Interviewer: The target is a family 16 glycoside hydrolase from Algoriphagus: MKKAIVPLVFVTLAQVAFAQEFTPNLHDHNLWYVQNREPSKSTTNGIELNAGEGDGMMVLKDFDFQDGSIELDVKGEDKQGASFVGLAFNIQGEYEYETLYFRPFNFQNEARRTHAVQYTYNPDYTWDVLREKYPGKYENSLEPAPDPNDWFHLRITKISGKISVYVNNQPDPCLVVSSLSERDNGMIGLWVGNGSMGEFKNLKIVLQPTSVN

The starting minibinder is: SSRIEEILRRALRILDAFADAFEEFMMKIENILQRAYYREKKRYKGKGKKIEELSRIMRAAFRILSEVREAFFEYFDEAKSKLEELLKEEEEK

Backbone model:
């Protein structure tokens, strides 16, 4: 009787303390809702979102992200004005979501490198609004600057509305922002901007328990 | 030749600055258009024919903006390439 009680308590405590890891298959059409793009195979385990008119997304269906991390490899182009690539998260609708995206064409350009990584909260807090109202707060350069035409590793962490962005496993984040959304959870997706293609692979999501009372 | 190099380098910097301003302007127009589109789409939720018409107009507008951007950068890339050739020739003197 004492031994049966101990296993039950141990299993319950282990489940509460356990962070959950997910590696959704990018090629399983049943997992994804696609907005304004036609995805295709990029590599054995990678997906490409083609260039098209307007922004595009590939959204993980029936998945709720609040606190945790999202990481993957991303590849854009050295194509000024037509390579905006990254993540959408806290997705509530077709144009109600936060983005974390990159402009690879700015990575190594001396005049524009401070506009390499960008946070937004659509529809009201676009890059131009944020730059005007809060210059320098929601964008930054990358150090070291990646090659605009190569893959780079992206990891974002979100804990209690604080978003930290890490590129190529650098120890320091390239950008740290507080979420502008009043909602703290929602769907996530791969994101490309107007006129932009993007390639993505090795997606891993880690969920953290959001409340320990 | 040193002065000519300086003039060519300055021209390249001015050309890059012009491209930056143009792209920033185009991106602002695109943001305004996209914001307006989704606001109107939300207003007509459940009215499929109006949403289809809105989507057609949006795609046409973005296509026009894409064509303008493409034309600009075609001329920009050509001009920049010519200046870079002139600079390289001057550096070899």
């Amino acid at each position: 009787m004492k031994k049966a009680i101990v296993p039950l308590v141990f299993v319950t405590l282990a489940q509460v303390a356990f962070a959950q890891e997910f590696t959704p298959n990018l090629h399983d059409h049943n997992l994804w809702y696609v907005q304004n793009r036609e995805p295709s195979k990029s590599t054995t385990n990678g997906i490409e979102l083609n260039a098209g008119e307007g922004d595009g997304m590939m959204v993980l269906k029936d998945f709720d992200f609040q606190d945790g991390s999202i990481e993957l490899d991303v590849k854009g182009e050295d194509k000024q004005g037509a390579s905006f690539v990254g993540l959408a998260f806290n997705i509530q609708g077709e144009y109600e979501y936060e983005t974390l995206y990159f402009r690879p064409f700015n990575f190594q350009n001396e005049a524009r490198r401070t506009h390499a990584v960008q946070y937004t909260y659509n529809p009201d807090y676009t890059w131009d609004v944020l730059r005007e109202k809060y210059p320098g707060k929601y964008e930054n350069s990358l150090e070291p600057a990646p090659d605009p035409n190569d893959w780079f590793h992206l990891r974002i962490t979100k804990i209690s509305g604080k978003i930290s962005v890490y590129v190529n496993n650098q120890p320091d984040p390239c950008l740290v922002v507080s979420s502008l959304s009043e909602r703290d959870n929602g769907m996530i997706g791969l994101w490309v901007g107007n006129g932009s293609m993007g390639e993505f692979k090795n997606l891993k999501i880690v969920l953290q328990p959001t409340s320990v009372n | 030749s040193s002065r000519i190099e300086e003039i060519l380098r300055r021209a390249l910097r001015i050309l890059d600055a012009f491209a930056d301003a143009f792209e920033e302007f185009m991106m602002k127009i695109e943001n305004i258009l996209q914001r307006a589109y989704y606001r109107e789409k939300k207003r007509y939720k459940g009215k499929g024919k109006k949403i289809e018409e809105l989507s057609r107009i949006m795609r046409a507008a973005f296509r026009i903006l894409s064509e303008v951007r493409e034309a600009f950068f075609e001329y920009f890339d050509e001009a920049k390439s010519k200046l870079e050739e002139l600079l390289k020739e001057e550096e070899e003197k």

Designer: The structures and binding changes here are all computed predictions, not measurements.

Interviewer: Tell me what R59K, F62K and F73S together do to affinity for the target.

Designer: They lower predicted affinity, so the starting design stays. On the binder's second helix, Phe62 rests against target Glu53, Gly54 and Asn194, Phe73 against target Gln80, and Arg59 grazes target Glu53. The variant cannot be placed reliably. Losing the aromatic surfaces is a plausible cause, but no single swap can be blamed.

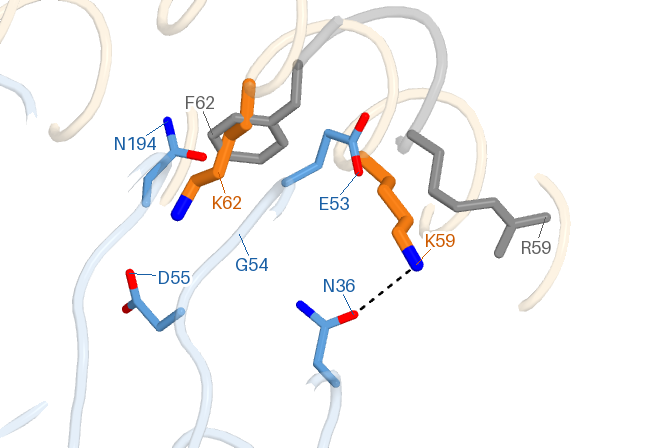
F62K and R59K near target Glu53, Gly54 and Asn194, with old side chains gray, new ones orange and target residues blue. Each close-up shows one of several predicted models, with close polar atoms joined by dashes; some don't hold up in repeat predictions, and the text doesn't count them.

Interviewer: I'd welcome your opinion on whether N31I pushes affinity up or down.

Designer: Far up, in the prediction, making this the best design so far. On the binder's first helix, Asn31 touches target Thr126 and hydrogen-bonds to target Asp128. Isoleucine gives up that bond but stays against Thr126, suggesting that a nonpolar side chain suits this spot. Nearby, binder Gln34 and Arg35 gain contacts with target Tyr95, and binder Glu23 with target Gln80, while Arg35 loses its bond to the target's Pro123 backbone.

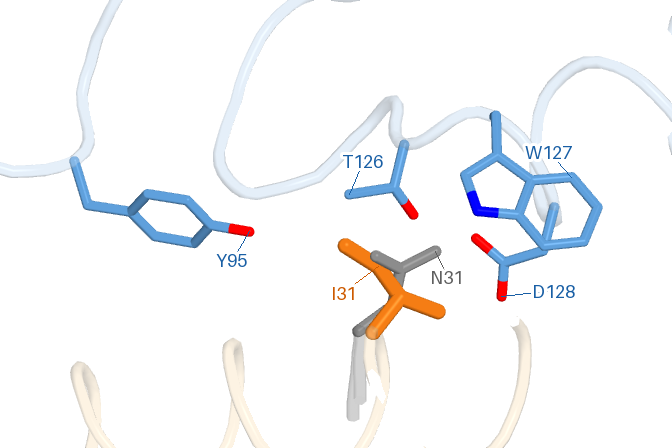
N31I beside target Tyr95, Thr126, Trp127 and Asp128.

Interviewer: Does M27Q tend to improve or spoil binding?

Designer: It seems to do neither in the prediction, so methionine stays. At binder position 27, both side chains lie against target Phe84 and Trp127. Glutamine is more polar but similar in length, which may let it cover the same rings.

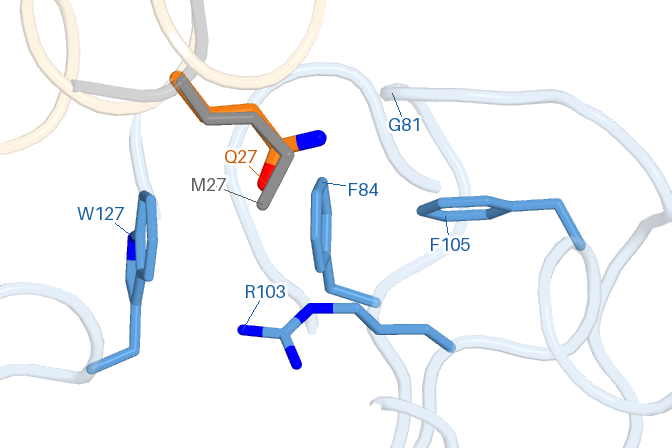
M27Q near target Phe84, Arg103 and Trp127.

Interviewer: Tell me what E23D does to affinity.

Designer: It lowers computed affinity and is dropped. Binder Glu23 lies along target Gln80 and Gly81. Aspartate touches and hydrogen-bonds to Gln80 but no longer reaches Gly81. The charge is the same, so the shorter side chain is the likely problem.

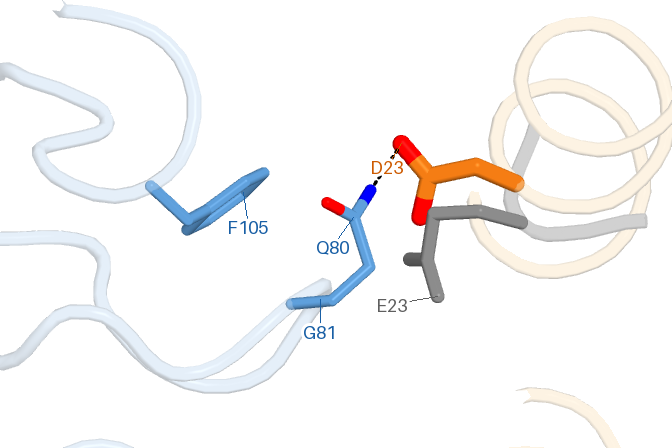
E23D beside target Gln80, Gly81 and Phe105.

Interviewer: Do D20T, E23D and R63K push affinity up or down?

Designer: Far down, as modelled, and the set is discarded. Binder Thr20 still touches target Arg112 but lacks aspartate's salt bridge. Binder Lys63 only brushes target Glu53, where arginine makes a salt bridge, and binder Asp23 bonds to target Gln80 without glutamate's packing. E23D is already unfavorable alone, and the lost charge pairs may add to the cost.

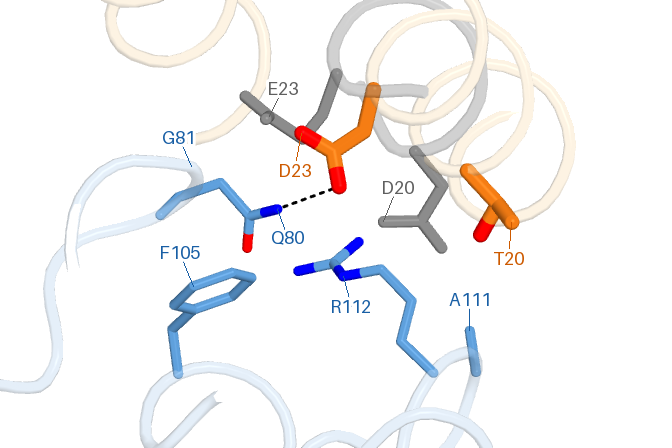
D20T and E23D near target Gln80, Gly81 and Arg112.

Interviewer: Could you let me know whether E30A tends to improve or spoil binding?

Designer: Neither, by the prediction, so glutamate stays. Binder Glu30 hydrogen-bonds to target Asn194, which alanine hardly reaches. That bond may be dispensable, or shifts elsewhere may compensate: binder Glu23 picks up target Phe105, and binder Ile31 picks up target Trp127.

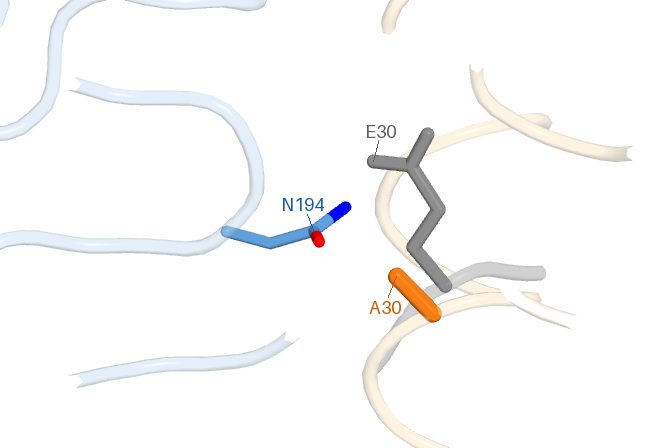
E30A beside target Asn194.

Interviewer: And what does E30D do to affinity?

Designer: It lowers predicted affinity and is not kept. Binder Asp30 preserves the hydrogen bond to target Asn194, and binder Ile31 and Tyr38 even gain contacts. The contacts don't explain this result, particularly as alanine is tolerated here.

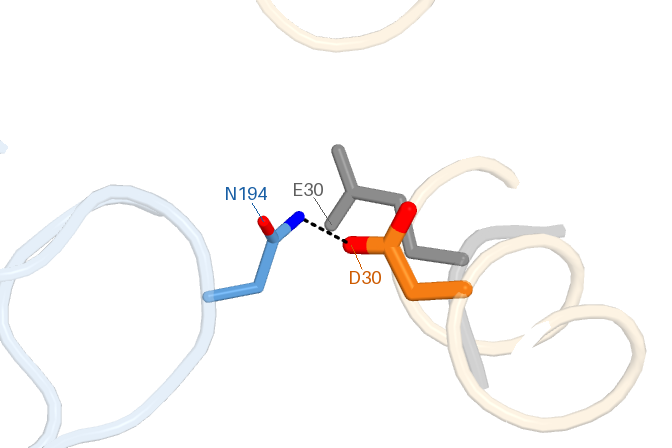
E30D beside target Asn194.

Interviewer: The next step combines D20T, K28R and R59K. Does affinity go up or down?

Designer: Up, as computed, and this becomes the best design so far. Binder Arg28 keeps lysine's contact with target Trp127 and adds a salt bridge to target Asp128. Binder Thr20 stays against target Arg112 without the salt bridge, while binder Lys59, like arginine, bonds to target Asn36 and touches Glu53. Binder Ile31 also gains Trp127. The new charge pair may help, but these swaps come together, so none can take the credit.

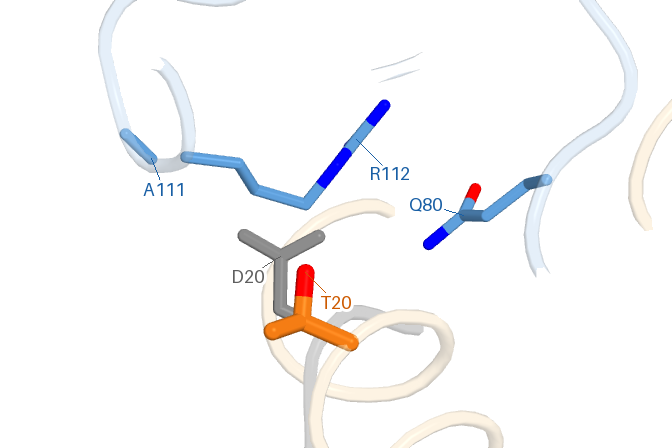
D20T near target Gln80, Ala111 and Arg112.

Interviewer: Do R28Q, Y38F and K41L tend to improve or spoil binding?

Designer: They spoil predicted binding badly and are dropped. Binder Gln28 loses the salt bridge to target Asp128, and binder Leu41 trades the one to target Glu94 for contact with Tyr95. Without tyrosine's hydroxyl, binder Phe38 cannot bond to target Gln35, and it lies against target Tyr95, Tyr97, Asn122 and Pro123. I infer that the new nonpolar contacts fail to replace the polar ones.

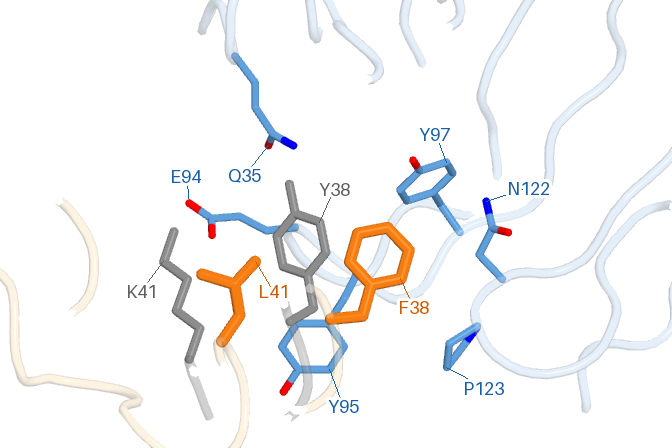
Y38F and K41L among target Gln35, Glu94, Tyr95, Tyr97, Asn122 and Pro123.

Interviewer: Tell me what E23K does to affinity.

Designer: It sharply lowers expected affinity, so glutamate stays. In the best design so far, binder Glu23 hydrogen-bonds to target Gln80 and also touches Gly81 and Phe105. The lysine variant has no trustworthy bound arrangement. A positive charge may sit poorly near target Lys79 and Arg112, though that is an inference.

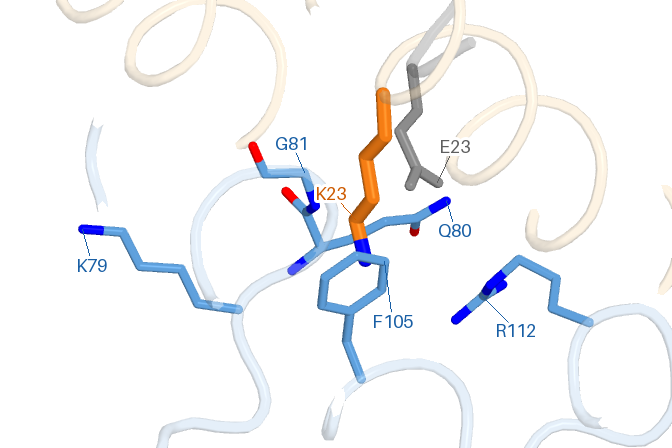
E23K, laid onto the earlier design's pose, near target Lys79, Gln80, Gly81, Phe105 and Arg112.

Interviewer: I'd welcome your opinion on which way E24P, Q34N and F62I push affinity.

Designer: Far down, in the prediction, and none is kept. Binder Glu24 lies on target Trp127 and pairs with Arg131. Binder Gln34 bonds to the side chain and backbone of target Asp55, and binder Phe62 covers target Glu53, Gly54 and Asn194. The variant's placement is too uncertain to read. Proline can disrupt a helix, asparagine shortens the reach and isoleucine removes a ring, so any could contribute.

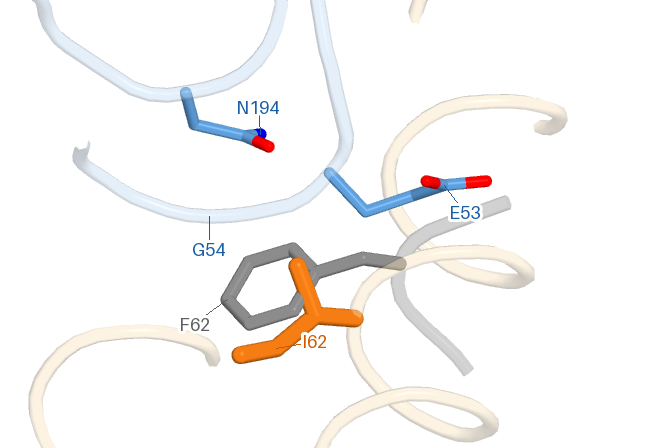
F62I beside target Glu53, Gly54 and Asn194.

Interviewer: Would E23W, K41R and R69Y tend to improve or spoil binding?

Designer: They spoil modelled binding severely and are set aside. Binder Trp23 meets target Phe84 and Phe105 but gives up glutamate's hold on Gln80 and Gly81. Binder Arg41 preserves the salt bridge to target Glu94. Binder Tyr69 keeps arginine's contact with target Gly81 and adds a bond to the Gln80 backbone. Earlier steps make position 23 my suspect, but this one doesn't isolate it.

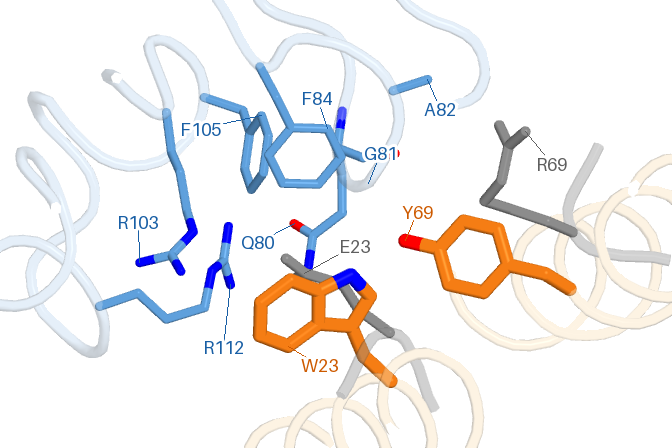
E23W and R69Y near target Gln80, Gly81, Phe84 and Phe105.

Interviewer: Tell me what M27Q does to affinity on the best design so far.

Designer: It raises predicted affinity and is carried forward. Binder Gln27 lies against target Phe84 and Trp127, just as methionine does, so the contacts don't explain the gain. The same swap is neutral without D20T, K28R and R59K, which suggests that its value depends on the surrounding sequence.

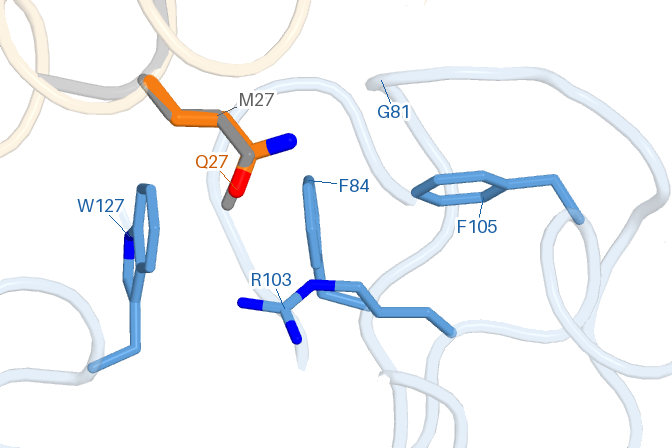
M27Q near target Phe84, Arg103 and Trp127.

Interviewer: Do E23D, Y38H and F62H push affinity up or down?

Designer: Far down, as computed, so they are dropped. Binder Asp23 retains only its packing against target Gln80. Binder His38 touches target Tyr95 but loses Gln35 and Glu94, and binder Gln34 loses part of its hold on target Asp55. Binder His62 keeps phenylalanine's partners, so the contacts point more toward the other swaps, without clearing it.

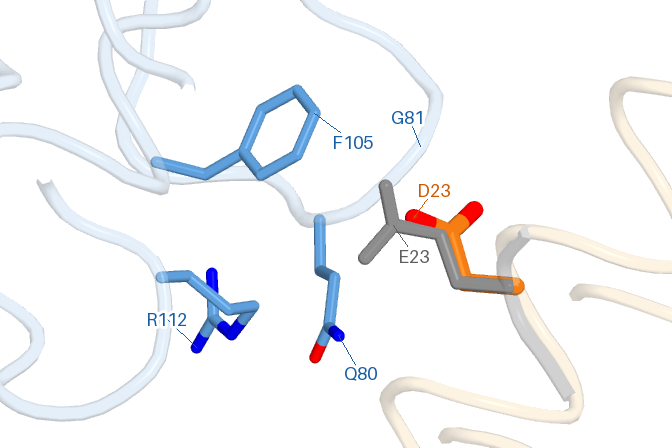
E23D near target Gln80, Gly81, Phe105 and Arg112.

Interviewer: Could you let me know whether R35K tends to improve or spoil binding?

Designer: It seems to do neither, as modelled, and arginine stays. Binder Arg35 hydrogen-bonds to target Thr126 and the Pro123 backbone. Lysine keeps the Thr126 bond and leans on that residue and target Tyr95, perhaps offsetting the lost backbone bond and the contacts that binder Glu23 and Glu24 give up.

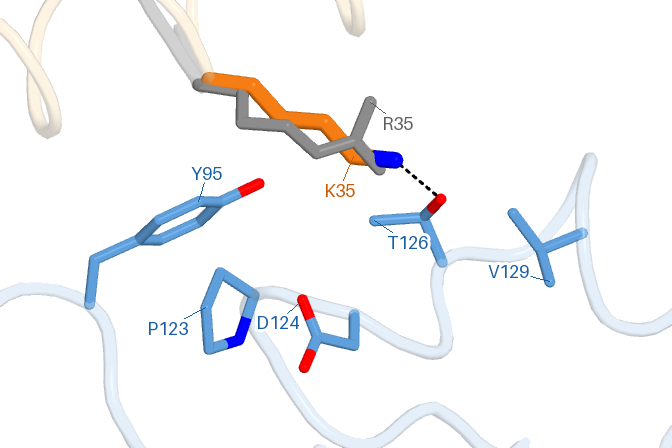
R35K beside target Tyr95, Pro123 and Thr126.

Interviewer: What does E23D do to affinity now that binder Gln27 is in place?

Designer: It lowers predicted affinity again and is not kept. Binder Asp23 holds target Gln80 but loses Gly81 and Phe105. Binder Gln27 gains a bond to target Arg103, yet binder Glu30 and Gln34 lose theirs to target Asn194 and the Asp55 backbone, respectively. Glutamate's extra length again seems to matter.

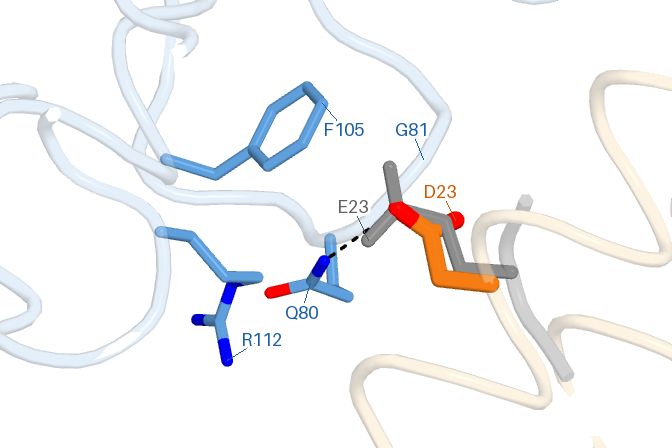
E23D beside target Gln80, Gly81, Phe105 and Arg112.

Interviewer: Which design comes out best overall?

Designer: The one carrying D20T, M27Q, K28R, N31I and R59K. It is predicted to bind far better than the start, with a confidently modelled interface.

Its sequence is: SSRIEEILRRALRILDAFATAFEEFMQRIEIILQRAYYREKKRYKGKGKKIEELSRIMKAAFRILSEVREAFFEYFDEAKSKLEELLKEEEEK

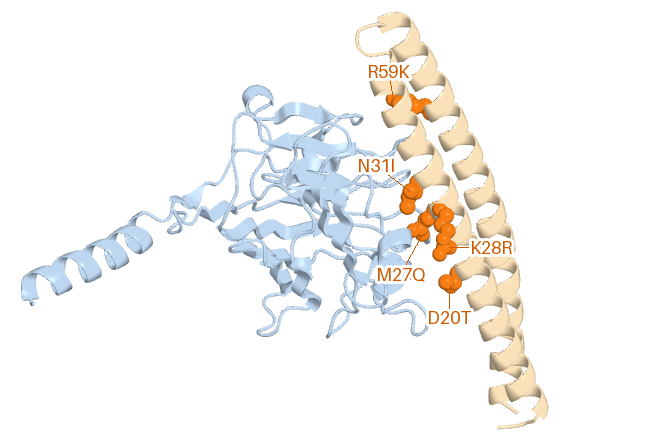
The whole final complex, with the target pale blue, the binder pale orange and side chains that differ from the start as orange spheres.

Interviewer: So what does this target want from a binder?

Designer: The predictions favor an interface carried mainly by the binder's first helix. Single swaps give the clearest evidence: nonpolar isoleucine at 31 against target Thr126 and Trp127, and long, acidic glutamate at 23 reaching target Gln80, Gly81 and Phe105. Glutamine at 27 suits target Phe84 and Trp127, though it helps only in the later sequence. Binder Thr20, Arg28 and Lys59 are favored as a group, and Arg28's salt bridge is absent from the final model, so I wouldn't rely on it.

Combined swaps suggest, less firmly, keeping an acid at binder position 24 for target Arg131, glutamine at 34 for target Asp55, tyrosine at 38 for target Gln35 and Tyr95, and a positive charge at 41 for target Glu94. On the second helix, they favor phenylalanines at 62 and 73 against the target's loops, and arginine at 63 for target Glu53.

Alanine at binder position 30 and lysine at 35 appear tolerated. The predictions disfavor aspartate at 23 or 30, lysine at 23, and combinations that strip away aromatic surfaces or several polar pairings, or put proline into the first helix.